# Shaping a minibinder against a PAS domain-containing protein

Target sequence: MCNKCSICSGSCQVSSAPSSPQIARYRDLVRVESPPEHHNNAIGQFDSYWRSLREDLGRFPSRTHLDPIAMGAAILPWLLLVELREDSEGMFLFYRLCGTEIANLVGHDVTGKTSREVICDSNLKVIVEPYYFTLQEQQPSFWKTSVYHEVYSWRPAVRGVWPLSGCGEKIDMFVNLTVPVLGSMPKNL

Starting binder sequence: MKSRREIIKEYREIIKVLIKILKRPNIDEEDREWLEFMIETLMELIREYEREIEEEEEEEEEE

The predicted pose of the binder on its target:
């Protein structure tokens, strides 16, 4: 019997009766050292912005330091704002905001939902590993992966995760960008 | 670089995205306030660019 519902693998397999539509499956997750190339360079642009904020502030930025002008049209549609939460069963993620393009990529809008609600057990480790790596290393992380789509099959995508802190010391939130390498609809008419 | 009219168009596209997020169910009040602040900031910048365009058009007419 499973008495844990955590982000860690293994302990959630039995308790993952879905109460919400599941996000698209990811696979082949590989960390890279710097922002990977992709169509609109959203990850590289946000990384430069986040680093400039951290340098100017001398601390991790909070969500209120994020300026929509600096993020702009290249970043905002791909933005996923994720809160780190904890209860008696352990740590989990809460999705505060989900941009329109990332909602299309993963199959539905996850705003207001938790990782326990929308991530199946078999996909949990792949989805959450970048957040825990970023939390542990106290720095942004970058990844290559593939995301399943019912029409296009496995699409190559790139991912960046950046820490945020309301108090400036303890990481309590993340920005995640997940962007297909070729863009939303890379096809001719 | 981008013209003021191109920047205004881009900001309006951002506002449309933010409004779609505001309309979704399960938005926390704190998140709603943050999104509304972001939209208000963009609206103010659009107004500033619109005034600059109007001032340039008035200067050209006064010649």

The target is a PAS domain-containing protein from Rhodospirillales, possibly just one domain of it. The site includes a largely nonpolar stretch from L66 to L81, the strand residues R96, L97 and C98, and the nearby R63, G99, T100, D109 and T111. The 63-residue binder meets it with two helices and their connecting loop. Residues named here from R63 upward are the target's, and lower numbers are the binder's.

All structures and binding outcomes below are computed, not measured. Each round changes the running best and is compared with it.

## Position 17 and other sites on the hairpin

Q: V17, on the binder's first helix, has no steady hold on the target. What does V17→I do?

A: The design is predicted to bind much more tightly and becomes the running best. I17 rests against the target's A73, L76 and P77, so its extra carbon probably helps it reach this nonpolar patch. Binder E13 also picks up A73 as I14 loses it, and I27 meets L97.

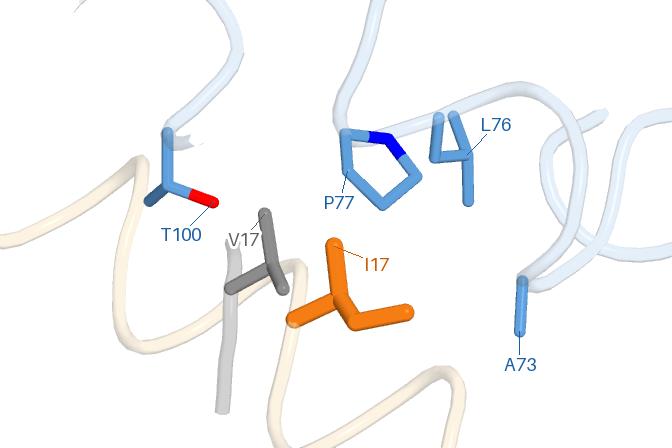
V17→I beside A73, L76, P77 and T100, with the old side chain gray, the new one orange and the target's residues blue. These views use one predicted model apiece and draw its polar contacts as dashes; the text counts only contacts that most of the models share.

Q: I17 touches A73, L76 and P77, while W34, on the second helix, lies against P68 and L97. How do I17→A and W34→F fare together?

A: The pair is predicted to be very damaging and is dropped. No reliable binding arrangement emerges. Both changes remove nonpolar surface, but their effects cannot be separated.

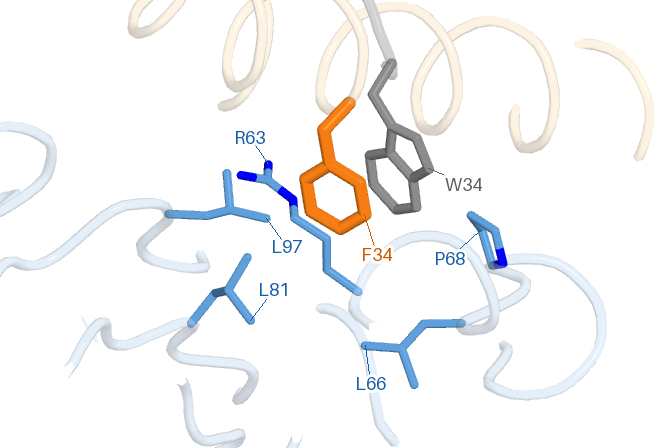
W34→F with the target's R63, L66, P68, L81 and L97.

Q: R12, on the first helix, makes no lasting contact with the target. What follows from R12→K?

A: The change is predicted to be tolerated, with no gain, so R12 stays. Lysine keeps the positive charge and likewise does not engage the target.

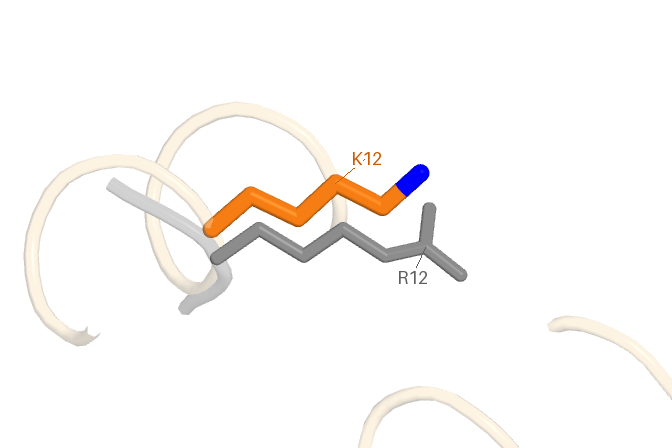
R12→K, with no target residue close enough to draw.

Q: I17 sits on A73, L76 and P77, and P25, in the loop, grazes D109. What happens with I17→V and P25→R?

A: Predicted binding is much weaker, and neither is kept. V17 touches L76 and P77 but not A73, which E13 also loses, and R25 finds no steady partner. Undoing the first round's change is a likely cause, though losing proline's stiffness may contribute.

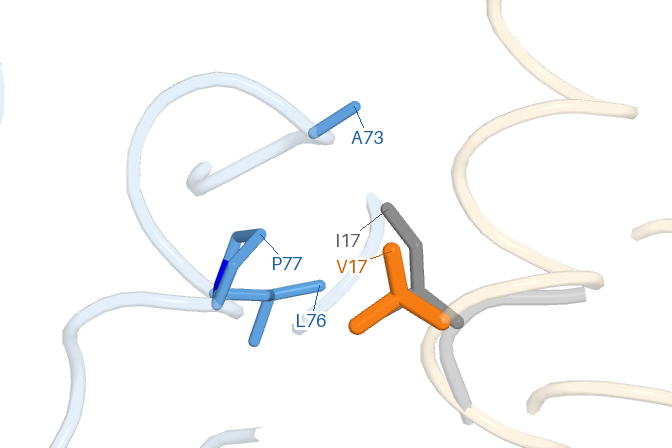
I17→V beside the target's A73, L76 and P77.

Q: L35, on the second helix, only brushes the target's L97. What is the effect of L35→Y?

A: It is predicted to be very damaging, so L35 remains. The complex has no trustworthy model. The larger ring may not fit among its present neighbours, but no contacts are available to confirm that.

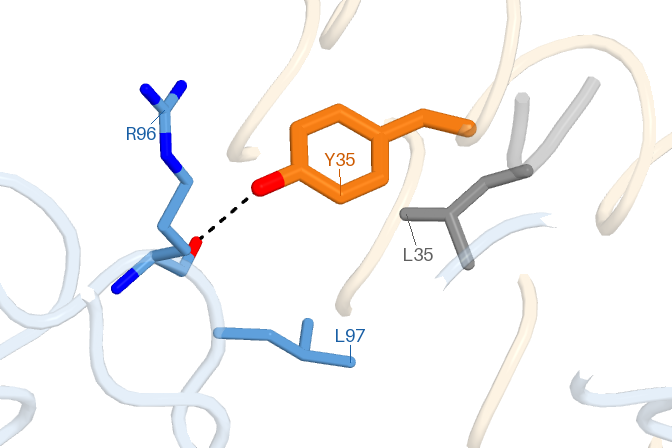
L35→Y near the target's R96 and L97.

Q: I17 contacts A73, L76 and P77, and W34 contacts P68 and L97. How about I17→M with W34→E?

A: This design is predicted to bind far more weakly and is set aside. It has no dependable placement on the target. Methionine is more flexible than isoleucine, and glutamate replaces a nonpolar contact with a charge, so either could be responsible.

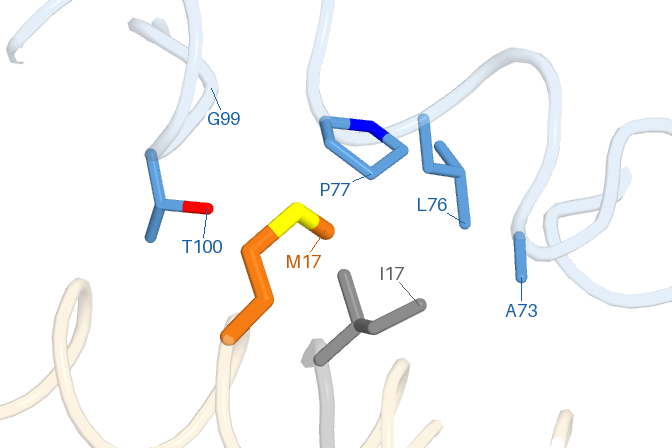
I17→M with the target's A73, L76, P77, G99 and T100.

## The helix faces along P68, I69 and L76

Q: L18, on the first helix, leans on the target's P68. What comes of L18→F?

A: The swap is predicted to be severely damaging and is discarded. No convincing bound structure results. Both residues are nonpolar, which suggests a problem of size or shape.

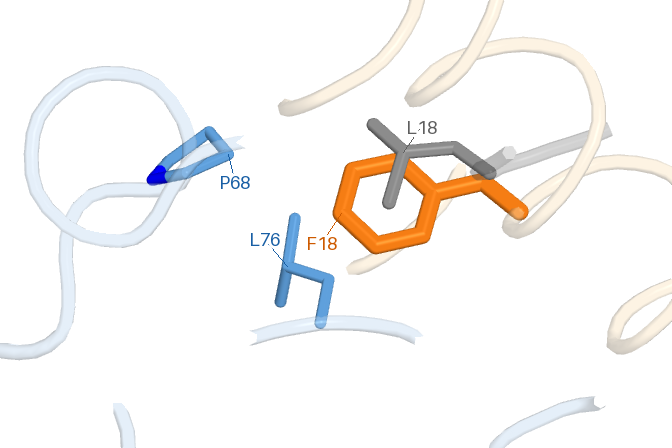
L18→F beside the target's P68 and L76.

Q: I21, on the first helix, touches G99, and M38, on the second, touches P68. What do I21→W and M38→T do?

A: Together they are predicted to be advantageous, and both enter the running best. W21 spreads across L76, L79, L97 and G99, while T38 meets P68 and I69. Binder E30 gains a salt bridge to R63, and W34 now touches R63 and hydrogen-bonds to the backbone of L66. Covering leucines with a broad ring plausibly helps, but neither change is tested alone.

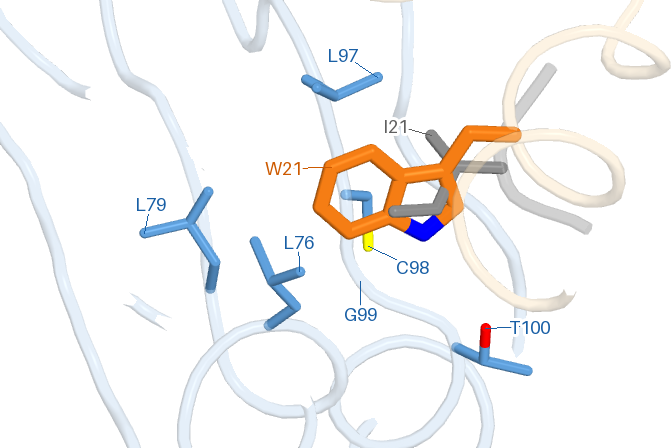
I21→W with the target's L76, L79, L97, C98, G99 and T100.

Q: L42, on the second helix, rests on I69. What is the result of L42→A?

A: Predicted binding is about the same, and L42 is retained. A42 still reaches I69, and I14 gains contact with L76. A long side chain seems unnecessary at position 42.

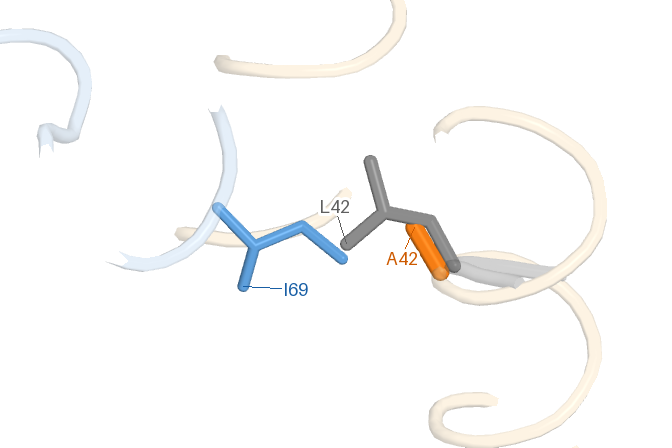
L42→A beside the target's I69.

Q: I14, on the first helix, lies against I69 and G72, and L45, on the second, skims I69. How do I14→V and L45→I fare?

A: The design is predicted to bind more weakly, so it is not kept. V14 touches G72, A73 and L76 but loses I69, while I45 still only skims I69. The shorter side chain at 14 may fit less well, though the changes are not separated.

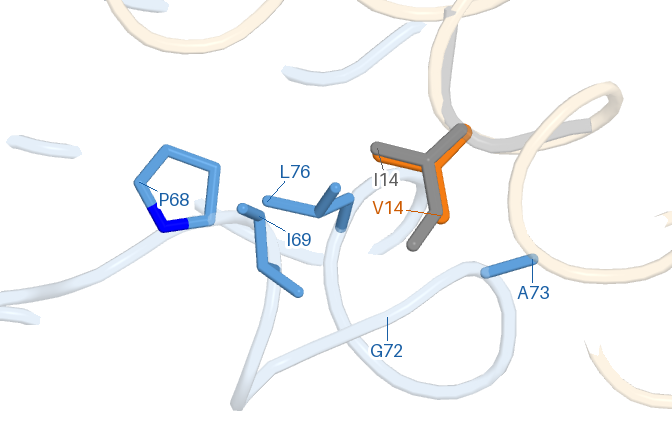
I14→V with the target's P68, I69, G72, A73 and L76.

## The arginine pair and the ends of the binder

Q: D31, on the second helix, forms salt bridges with the target's R63 and R96. What does D31→L do?

A: It is predicted to be advantageous and joins the running best. L31 nestles against the same arginines, I14 gains L76, and binder N26 meets T111 and hydrogen-bonds to its backbone. Arginine has a hydrocarbon stem that leucine can cover, probably at a lower cost in shedding water than aspartate pays. Binder D28 and E30 still supply salt bridges.

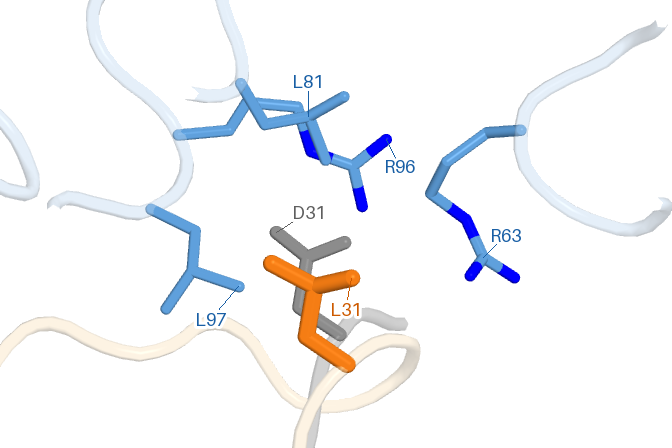
D31→L with the target's R63, L81, R96 and L97.

Q: On the first helix, Y11 contacts I69, and I14 contacts G72 and L76. What follows from Y11→I and I14→T?

A: Much weaker binding is predicted, and both are dropped. I11 has no steady contact, and T14 only brushes P68, G72, A73 and L76. Smaller side chains, one of them polar, probably loosen this end of the interface, with each one's share unknown.

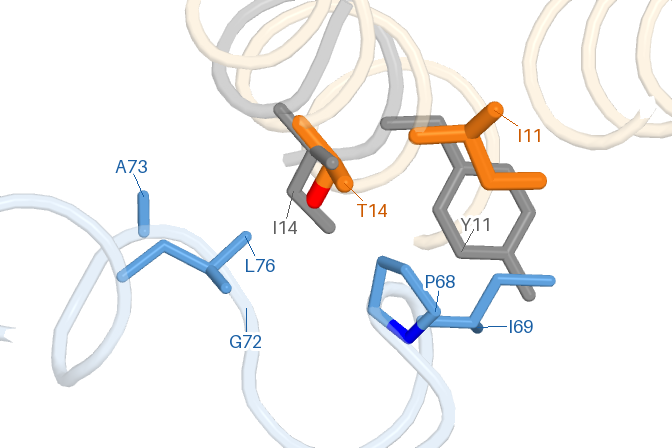
I14→T and Y11→I near the target's P68, I69, G72, A73 and L76.

Q: E30, on the second helix, pairs with the charges of R63 and R96. What about E30→D?

A: The change is predicted to be tolerated, and E30 stays. D30 keeps both salt bridges, suggesting that either acid is long enough.

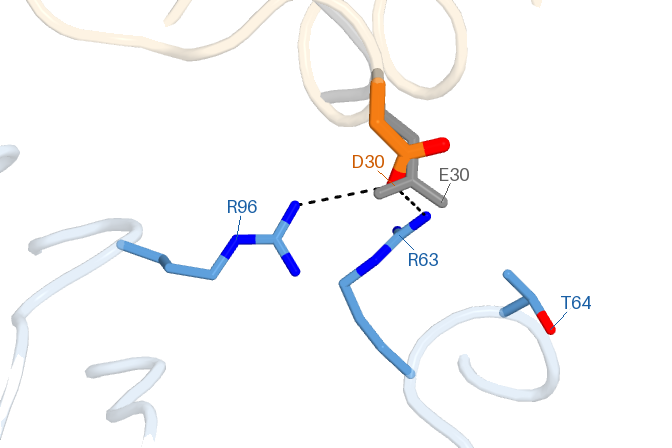
E30→D with the target's R63, T64 and R96.

Q: E62, near the binder's C-terminus, has no steady target contact. What is the effect of E62→A?

A: Predicted binding is essentially unchanged, so it is not adopted. A62 is also off the interface, which likely explains this. Elsewhere, N26 picks up the target's G112.

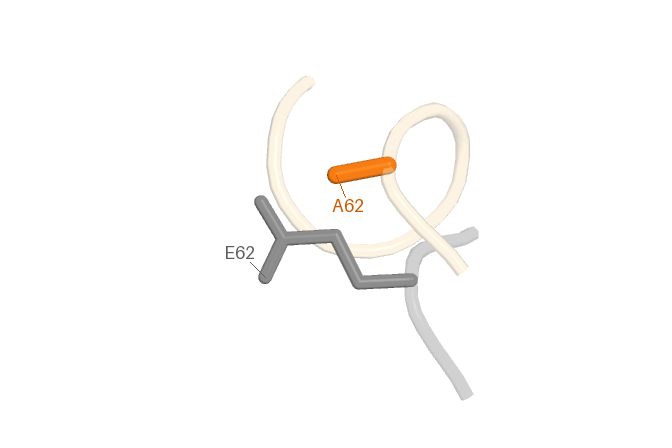
E62→A, with no target residue near enough to show.

## The second helix and the T100 edge

Q: W34 touches R63, L66 and P68 and hydrogen-bonds to the L66 backbone, while L35 has no lasting contact. How do W34→F and L35→Y fare?

A: The pair is predicted to be tolerated but is not carried forward. F34 lies on T64 and P68 without the hydrogen bond, and Y35 reaches P68 and L97. Each appeared earlier in a design predicted to bind far more weakly. The smaller ring at 34 may make room for tyrosine, although positions 21, 31 and 38 have also changed since then.

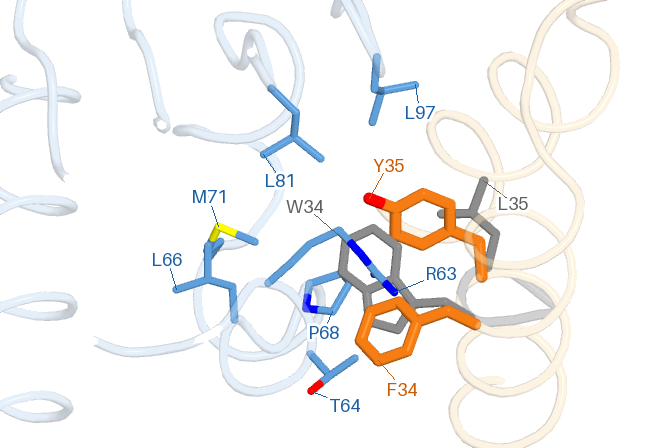
W34→F and L35→Y with the target's R63, T64, L66, P68, M71, L81 and L97.

Q: L31 lies against R63 and R96. What happens with L31→G?

A: The design is predicted to bind much more weakly, and L31 remains. G31 hardly reaches R63. W34 shifts from R63 toward M71 and L97, E30 leans on R63, and I14 loses L76. Glycine probably leaves a gap and may also destabilize the helix.

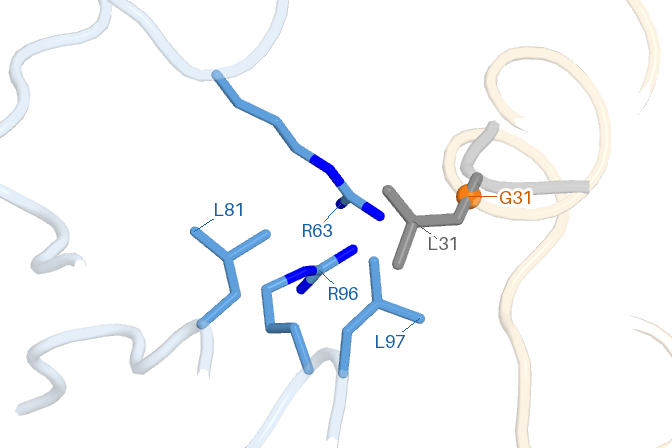
L31→G with the target's R63, L81, R96 and L97.

Q: L31 touches R63 and R96, and L42 touches I69. What comes of L31→M with L42→F?

A: The combination is predicted to be very damaging and is discarded. M31 adds L81 and L97, F42 adds P68, and I14 gains A73. However, L18 loses P68, and W34 loses both R63 and its hydrogen bond to L66. One or both new side chains may push established contacts out of place.

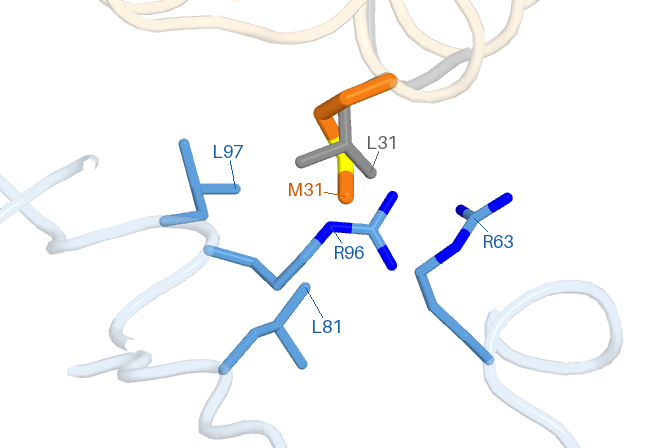
L31→M with the target's R63, L81, R96 and L97.

Q: K20, on the first helix, rests on the target's T100. What does K20→T do?

A: It is predicted to be tolerated, with no benefit, so K20 stays. T20 only grazes T100, suggesting that this contact contributes little.

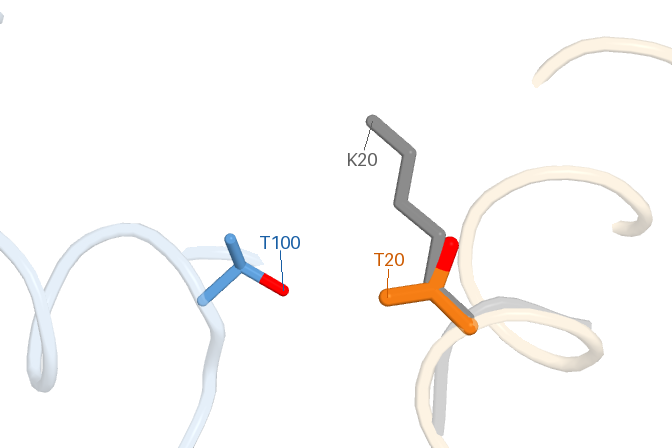
K20→T beside the target's T100.

## What the target wants from a binder

The overall best carries V17→I, I21→W, M38→T and D31→L. It is predicted to bind much more tightly than the starting design, with a confidently modelled interface.

Final sequence: MKSRREIIKEYREIIKILIKWLKRPNIDEELREWLEFTIETLMELIREYEREIEEEEEEEEEE

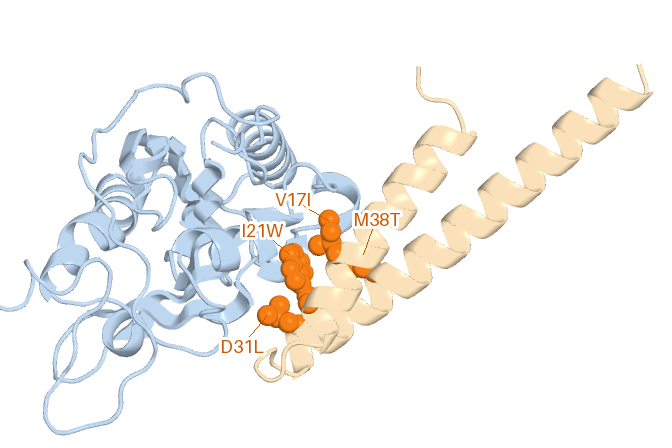
The whole final complex, with the target pale blue, the binder pale orange and side chains that differ from the start as orange spheres.

The predictions favor a well-fitted nonpolar face. On the binder's first helix, that means isoleucine at 17 against A73, L76 and P77, leucine at 18 on P68, and Y11 and I14 along I69, G72 and L76. Tryptophan at 21, over L76, L97 and G99, is favored together with threonine at 38, on P68 and I69.

At the target's R63 and R96, the predictions favor leucine at 31, with an acid at 30 and D28 nearby for salt bridges. W34 bridges R63, L66 and P68, though F34 with Y35 does about as well. In the loop, R24 holds C98 and D109, and N26 holds T111, but neither is tested. Positions 12, 20, 42 and 62 accept the single changes tried.

The predictions argue against valine at 17, phenylalanine at 18, glycine at 31, tyrosine alone at 35, shrinking 11 and 14 together, and pairing M31 with F42. Added contacts appear worthwhile only when they preserve the fit around them.